# Reading a nanobody interface with a stefin-C-like protein

The target is a stefin-C-like protein from the fish Cebidichthys violaceus, and the sequence used may be just one domain of it. The site combines a stretch of helix, a stretch of strand and the loops beside them.

Target sequence: MTSQLTSTDLVTMAGAEGWSDTMDANQEIQTICDQEKPQVQTMTGANYVDFKAVKYRNKSVRGGQNLIIKVFVGEDDYIHLSLYEPFDGKVQIRGVKQKRTKEDELTPFPN

Starting nanobody (VHH): QVQLQESGGGLVQPGGSLRLSCAASGTLSEYGVYGWYRQAPGKERELVASINSRGGTYYAESVEGRFTISRDNVKNTLYLQMNSLKPEDTAMYYCRDIRRGSWGQGTQVTVSS

Computed backbone of the complex, before any changes:
């Protein structure tokens, strides 16, 4: 495919590159969460004592992957993190939602 | 160091919209996290929205879907687009350089019929 098709067009045409099923977090996901925790706390104003990744979904995109991660933050409280993990760069936080429940689905962030 | 000045507040009817601006006296940090806070009478300041240097956002649950934070790195200005305003959104609104702790002077938003 050539540059006259935008990168969004290529990903959109593949539509079948949908999000994975929800999977159990692993050490790699936990490591990403630990690295990003300081900025998450800055963005939300919270001081999380617990920060345990429990579930995630991913979607392959050009140059890396998008991640949605459910993080336990204590007392039956969860947050969802939307991240972009480039193959050759630092993880970028795309969004944070607080006050999620254990049962809330990991849905893609609007916008 | 960087001074912040809010503008765009006012009186608006429920369901209305306002766009707040926060002009910085210098360049917005490429590593900064900036936010909008509000303080209603008798309440503590609460974080309403924040934005990182890459455009990643956080919104308080009470405003999610109604408010949009953005930044313009050319004009060194933060914005808060507030739609579907409710009386409970009435407050003094402040922008903040969250990493440095700097505050603006505030702009009043009043939502009243």
């Amino acid at each position: 495919m050539t540059s006259q098709l935008t990168s969004t067009d290529l990903v959109t045409m593949a539509g079948a590159e949908g999000w994975s099923d929800t999977m159990d977090a692993n050490q790699e996901i936990q490591t990403i969460c630990d690295q990003e925790k300081p900025q998450v706390q800055t963005m939300t104003g919270a001081n999380y004592v617990d920060f345990k990744a429990v579930k995630y979904r991913n979607k392959s995109v050009r140059g890396g992957q998008n991640l949605i991660i459910k993080v336990f933050v204590g007392e039956d409280d969860y947050i969802h993190l939307s991240l972009y993990e480039p193959f050759d760069g630092k993880v970028q936080i795309r969004g944070v939602k607080q006050k999620r429940t254990k049962e809330d689905e990991l849905t893609p962030f609007p916008n | 160091q960087v001074q912040l000045q809010e503008s765009g507040g006012g009186l608006v009817q429920p369901g209305g919209s306002l766009r707040l601006s926060c002009a910085a006296s210098g360049t917005l940090s490429e590593y900064g996290v900036y936010g909008w806070y509000r303080q209603a009478p008798g309440k503590e300041r609460e974080l309403v929205a924040s934005i990182n240097s890459r455009g990643g956002t956080y919104y308080a649950e009470s405003v999610e879907g109604r408010f949009t934070i953005s930044r313009d790195n050319v004009k060194n200005t933060l914005y808060l687009q507030m739609n579907s305003l409710k009386p409970e959104d009435t407050a003094m609104y402040y922008c903040r350089d969250i990493r440095r702790g700097s505050w603006g002077q505030g702009t009043q938003v009043t939502v009243s019929s």

Every structure and binding outcome here comes from computer prediction, and none from an assay. Numbering runs sequentially along each chain, without an antibody numbering scheme.

The target's helix contributes Q39, T42, M43 and T44, its strand Q92 to K97, and its loops G45, Q98, K99 and R100. Each step alters the nanobody and is compared with the working design, the best one so far.

## Step 1: N52F+T57Q+Y59W

Problem: In CDR2, N52 hydrogen-bonds to target Q39 and the I93 backbone, and rests against M43. T57 pairs backbones with target R94 and V96, while Y59 grazes V96. Would one anticipate weaker predicted binding from N52F+T57Q+Y59W?

Solution: Yes, predicted binding is much weaker, and the model finds no reliable placement. Phenylalanine cannot make asparagine's side-chain hydrogen bonds, a plausible cause, though no substitution is isolated.

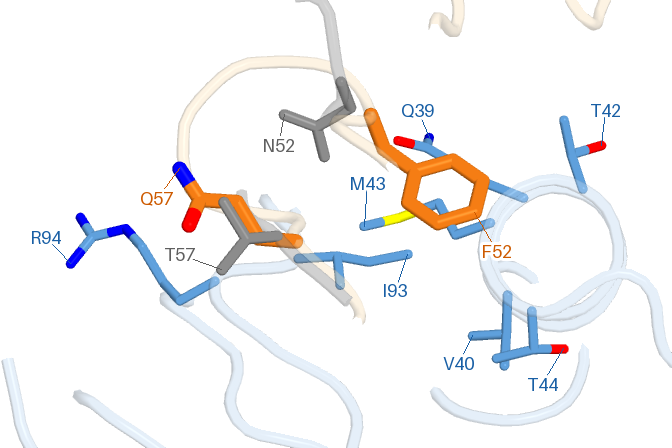
N52F and T57Q overlaid on the earlier pose near target Q39, M43, I93 and R94, with old side chains gray, new ones orange and target residues blue. The close-ups each come from a single predicted structure, whose polar contacts are dashed; the text counts only contacts that most of the models share.

## Step 2: R54E

Problem: R54 in CDR2 lies against target Q92. Tell me if R54E compromises predicted binding.

Solution: It doesn't; predicted binding strengthens greatly, and R54E enters the working design. E54 still lies against Q92, so contacts alone don't explain the gain. A negative charge may better suit a strand carrying target R94 and K97.

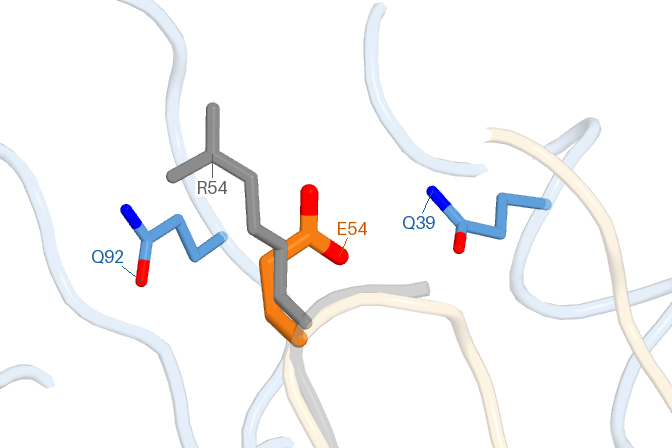
R54E beside target Q39 and Q92.

## Step 3: S50R

Problem: S50 in CDR2 nestles against target M43 and hydrogen-bonds to its backbone. What's the verdict on S50R?

Solution: Unfavorable: far weaker predicted binding, with no trustworthy pose. Arginine probably cannot fit where serine's small hydroxyl reaches the helix.

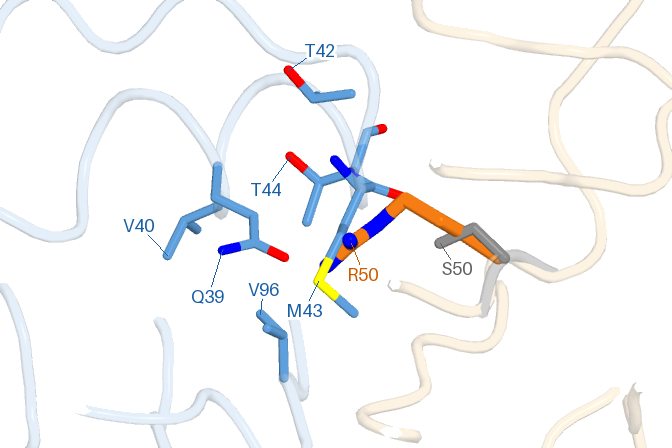
S50R overlaid on the earlier pose near target T42, M43, T44 and V96.

## Step 4: Y58L

Problem: Y58 in CDR2 covers target M43, T44, V96 and Q98, hydrogen-bonding to Q98. Is the Y58L variant predicted to bind less well?

Solution: Yes, predicted binding is weaker. Leucine touches the same residues but lacks the hydrogen bond, and binder I98 loses target T42. A purely hydrophobic side chain may suit this partly polar patch poorly.

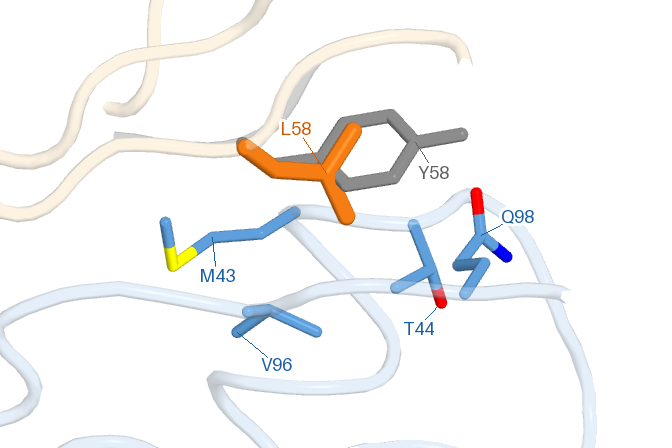
Y58L with target M43, T44, V96 and Q98.

## Step 5: Y58S

Problem: Y58 still spans the target's helix and strand and bonds to Q98. Tell me if Y58S compromises predicted binding.

Solution: It doesn't; predicted binding improves, and Y58S is kept. Serine touches only target M43 and V96, and framework E64 loses its salt bridge to target K97, but the backbone of binder Y59 now hydrogen-bonds to target Q98. The smaller residue may let this segment settle closer.

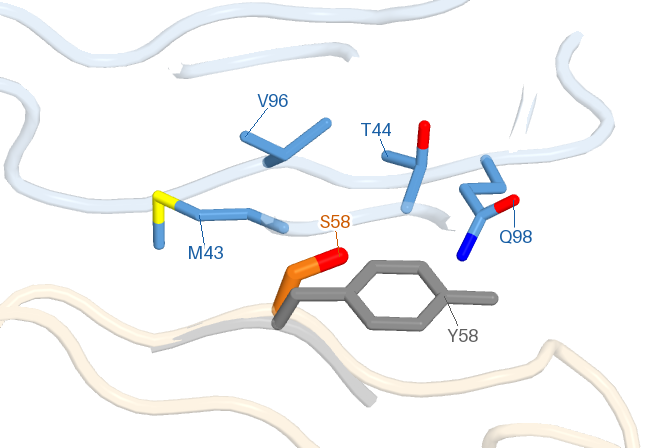
Y58S with target M43, T44, V96 and Q98.

## Step 6: E30I+S53G+T57K

Problem: E30 in CDR1 and S53 in CDR2 have no lasting target contact, while T57 pairs with the target's strand. What's the verdict on E30I+S53G+T57K?

Solution: Indifferent: no real predicted change, so the working design stays. I30 and G53 remain unengaged. K57 keeps the backbone bond to target V96, though not to R94.

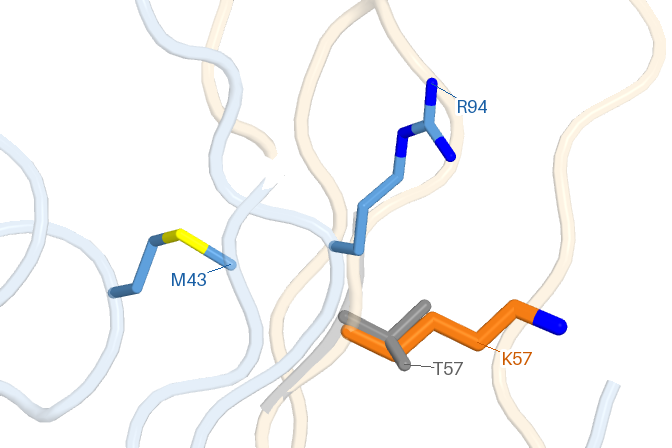
T57K, from the combined variant, near target M43 and R94.

## Step 7: T57K

Problem: T57 bonds to target R94 and V96 through its backbone. Would one anticipate weaker predicted binding from T57K alone?

Solution: No, comparable binding is predicted, and T57 stays. The R94 bond goes, while binder S58 gains a hydrogen bond to target Q98, perhaps an even trade.

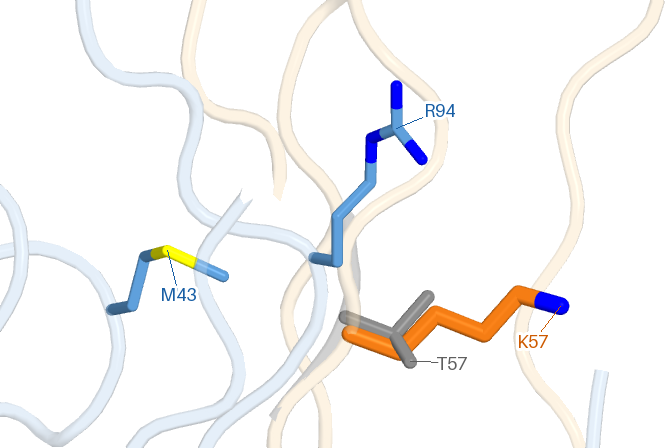
T57K near target M43 and R94.

## Step 8: S58L+I98N+R99H

Problem: S58 touches target M43 and V96. In CDR3, I98 leans on target T42 and R99 brushes Q39. Tell me if S58L+I98N+R99H compromises predicted binding.

Solution: Yes, severely, and no dependable pose emerges. Leucine has already fared poorly at 58, and asparagine removes a hydrophobic partner for T42, but the blame cannot be divided.

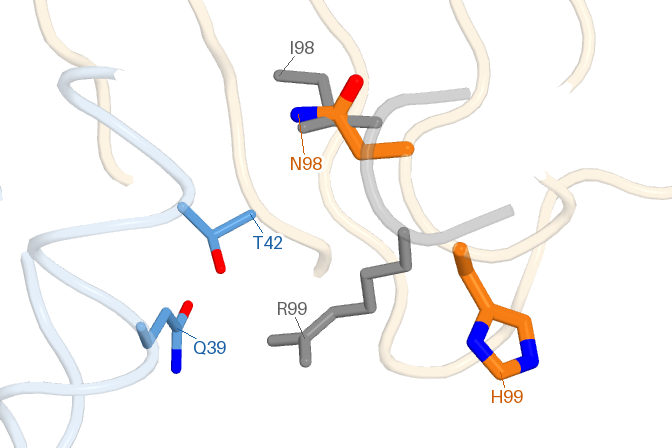
I98N and R99H overlaid on the earlier pose near target Q39 and T42.

## Step 9: Y31D

Problem: Y31 in CDR1 makes no consistent contact with the target. What's the verdict on Y31D?

Solution: Indifferent: predicted binding holds level, and Y31 stays. Aspartate finds no partner either, which likely explains the tolerance.

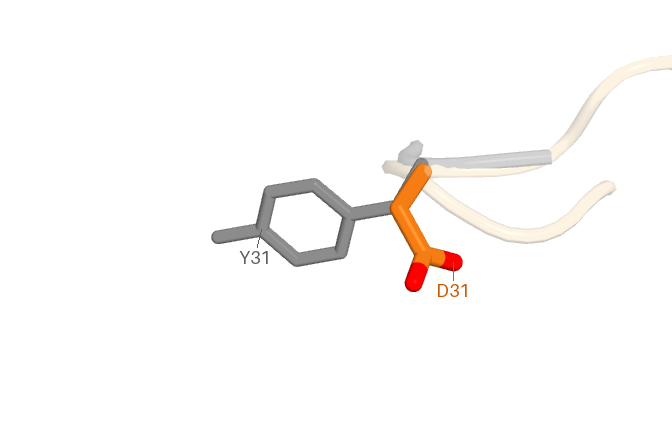
Y31D, with no target residue close enough to draw.

## Step 10: S53G

Problem: S53 sits between interface residues without engaging the target itself. Is the S53G variant predicted to bind less well?

Solution: No, similar binding is predicted, and serine is retained. Glycine adds no contact, and its flexibility seems to matter little here.

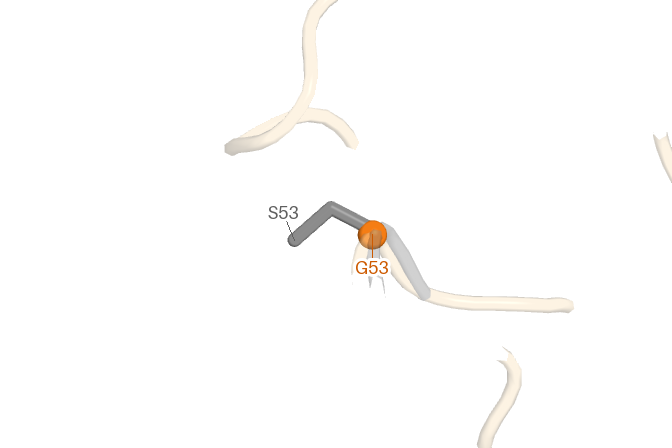
S53G, with no target residue within drawing range.

## Step 11: E54R+T57I+Y59F

Problem: E54 meets target Q92, while T57 and Y59 use their backbones to bond to target R94, V96 and Q98. Tell me if E54R+T57I+Y59F compromises predicted binding.

Solution: Yes, predicted binding weakens. I57 and F59 preserve the backbone bonds, but R54 only skims Q92. Given step 2, the return of arginine is the likeliest cause, though it isn't isolated here.

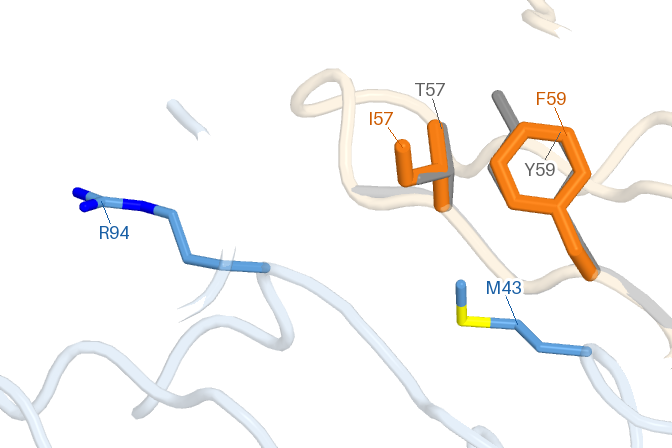
T57I and Y59F near target M43 and R94.

## Step 12: E54H+G56I+T57E

Problem: Between E54, at target Q92, and the strand-pairing T57, G56 lightly touches target M43, I93 and R94. What's the verdict on E54H+G56I+T57E?

Solution: Unfavorable: a large predicted loss, without a credible pose. Removing the charge at 54 or crowding position 56 could each contribute, and a role for T57E cannot be excluded.

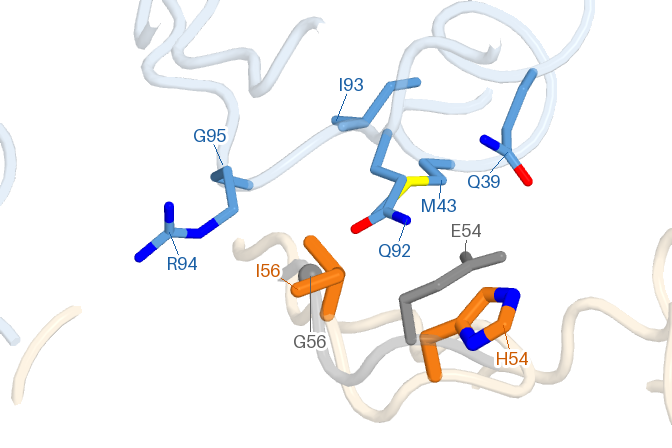
E54H and G56I overlaid on the earlier pose near target Q39, M43, Q92, I93 and R94.

## Step 13: G56S

Problem: G56 makes only glancing contact with target M43, I93 and R94. Would one anticipate weaker predicted binding from G56S?

Solution: Yes, predicted binding is much weaker, and the model cannot place the nanobody with confidence. There may be no room for a side chain, or the loop may need a backbone shape that favors glycine. Light contact need not mean a position is free to change.

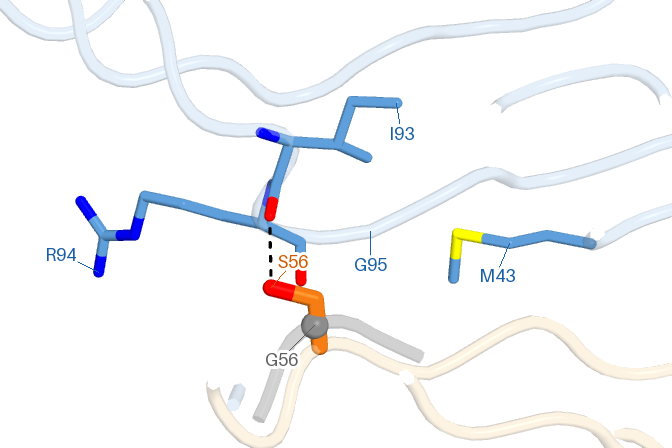
G56S overlaid on the earlier pose near target M43, I93, R94 and G95.

## Step 14: Y31D+T57K+G101D

Problem: Y31 and CDR3's G101 have no persistent target partner, while T57 pairs with target R94 and V96. Tell me if Y31D+T57K+G101D compromises predicted binding.

Solution: It doesn't; predicted binding strengthens, and all three join the working design. Neither aspartate engages the target. As in step 7, K57 keeps only the V96 bond and binder S58 bonds to target Q98, so contacts don't explain the gain. Y31D and T57K were each neutral alone, leaving G101D or the combination as possible causes.

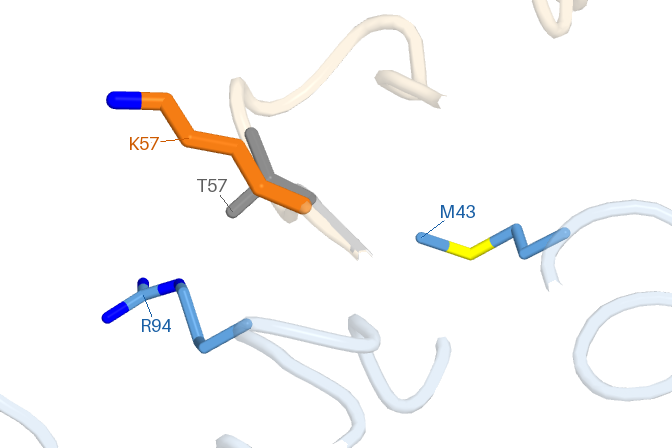
T57K, from this combination, beside target M43 and R94.

## Step 15: S58I

Problem: S58 now touches target M43 and V96 and hydrogen-bonds to Q98. What's the verdict on S58I?

Solution: Unfavorable: much weaker predicted binding. Isoleucine reaches target T44, binder K57 regains target R94, and binder E61 trades contact with target K99 for a salt bridge to R100. However, the hydrogen bonds from binder positions 58 and 59 to target Q98 vanish, as does that from binder N52 to target I93. The branched, nonpolar side chain likely shifts CDR2 out of place.

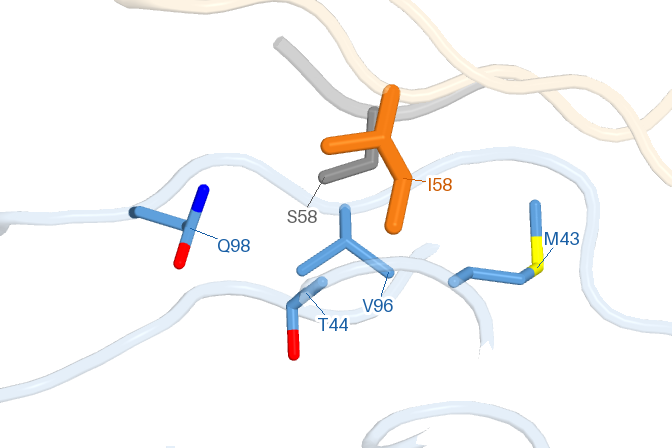
S58I with target M43, T44, V96 and Q98.

## Step 16: K57T

Problem: K57 pairs backbones with target V96. Is the K57T variant predicted to bind less well?

Solution: No, comparable binding is predicted, and K57 remains. The bond to target R94 returns as binder S58 loses its bond to target Q98, reversing the apparently even trade of step 7.

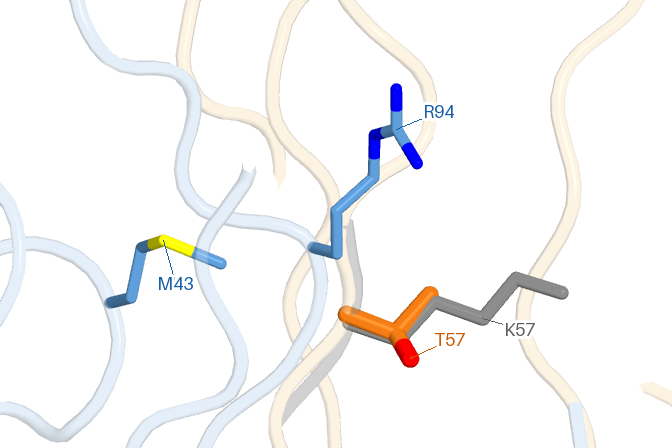
K57T near target M43 and R94.

## Step 17: N52S+S58T+R99Q

Problem: N52 hydrogen-bonds to target Q39 and I93, S58 bonds to target Q98, and binder R99 grazes target Q39. Tell me if N52S+S58T+R99Q compromises predicted binding.

Solution: Yes, the predicted loss is large. S52 only brushes asparagine's former partners, T58 touches more of the target but lacks the Q98 bond, and binder Q99 skims target T42. Binder K57 regains target R94. The missing side-chain hydrogen bonds probably matter, though no substitution is isolated.

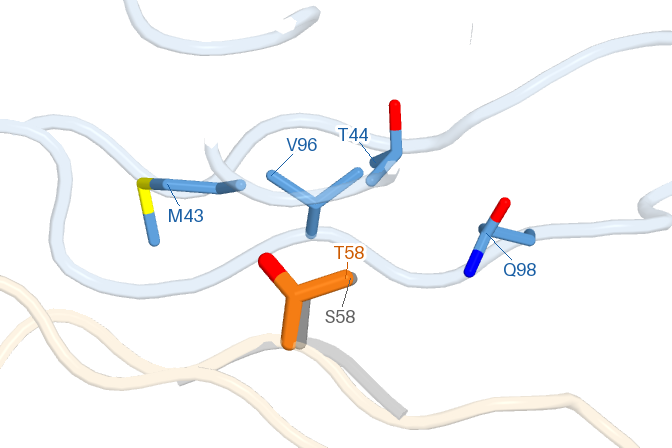
S58T with target M43, T44, V96 and Q98.

## Step 18: V33A+S58V+Y59W

Problem: V33 in CDR1 rests against target T42 and M43, while S58 and the Y59 backbone bond to target Q98. What's the verdict on V33A+S58V+Y59W?

Solution: Unfavorable: far weaker predicted binding. A33 loses T42, and V58 touches Q98 without hydrogen-bonding. W59 pairs backbones with target V96 and reaches F109, and binder K57 regains target R94. Meanwhile, binder N52 loses its hydrogen bonds and S50 no longer lies snugly against target M43. Together, the substitutions seem to loosen the hold on the helix.

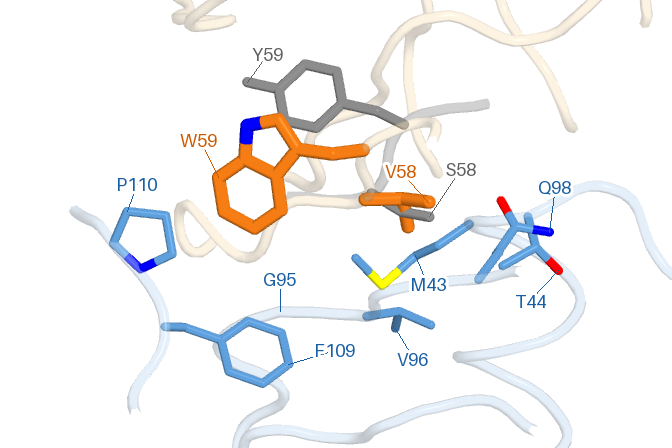
S58V and Y59W near target M43, V96, Q98 and F109.

## Step 19: Y59T

Problem: Y59 hydrogen-bonds to target Q98 through its backbone. Would one anticipate weaker predicted binding from Y59T?

Solution: No, comparable binding is predicted, and Y59 stays. Threonine merely brushes target V96 and Q98, suggesting that neither the ring nor this bond is essential on its own.

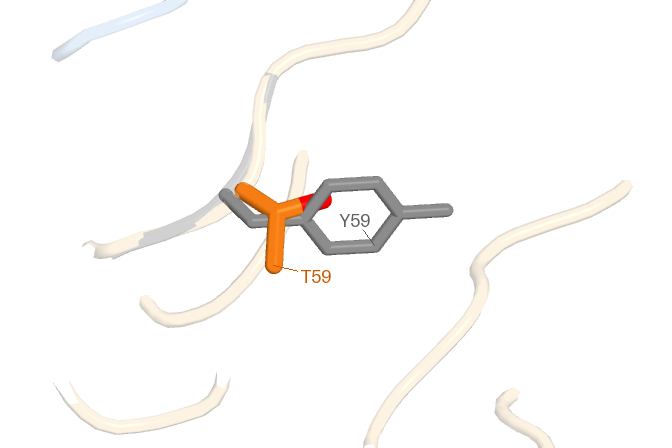
Y59T, with no target residue near enough to show.

## What this target wants from a binder

The best design is that of step 14, carrying Y31D+R54E+T57K+Y58S+G101D. It has a confidently modelled interface and is predicted to bind far better than the starting nanobody.

Final sequence: QVQLQESGGGLVQPGGSLRLSCAASGTLSEDGVYGWYRQAPGKERELVASINSEGGKSYAESVEGRFTISRDNVKNTLYLQMNSLKPEDTAMYYCRDIRRDSWGQGTQVTVSS

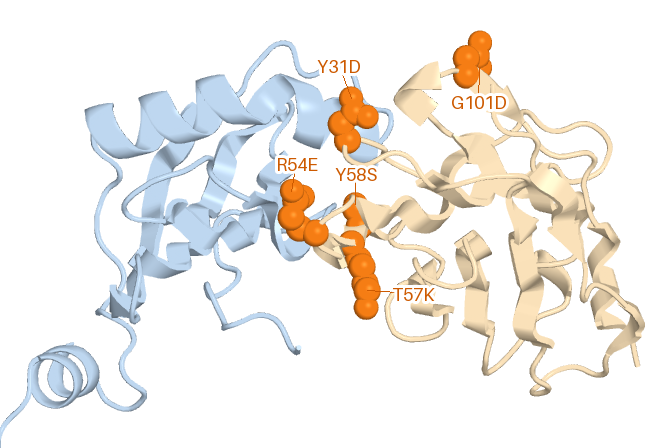
The whole final complex, with the target pale blue, the binder pale orange and side chains that differ from the start as orange spheres.

The predictions favor an interface led by CDR2, bridging the target's helix and strand. They favor a small serine at binder position 50 against target M43, glutamate over arginine at 54 beside target Q92, glycine at 56, and serine at 58 near target V96 and Q98. Asparagine at 52 bonds to target Q39 and I93 and seems worth keeping, although it is only replaced in combinations.

Around this core, the binder's hydrophobic V33, L47 and I98 cover target T42 to T44, while framework E61 touches target K99 and E64 forms a salt bridge with target R100. Binder positions 57 and 59 work mainly through their backbones and tolerate some variation, as do the unengaged 31 and 53.

The predictions disfavor arginine at 50 or 54, even a small side chain at 56, and leucine or isoleucine at 58. Against this target, they reward close fit and suitable polarity over simply covering more surface.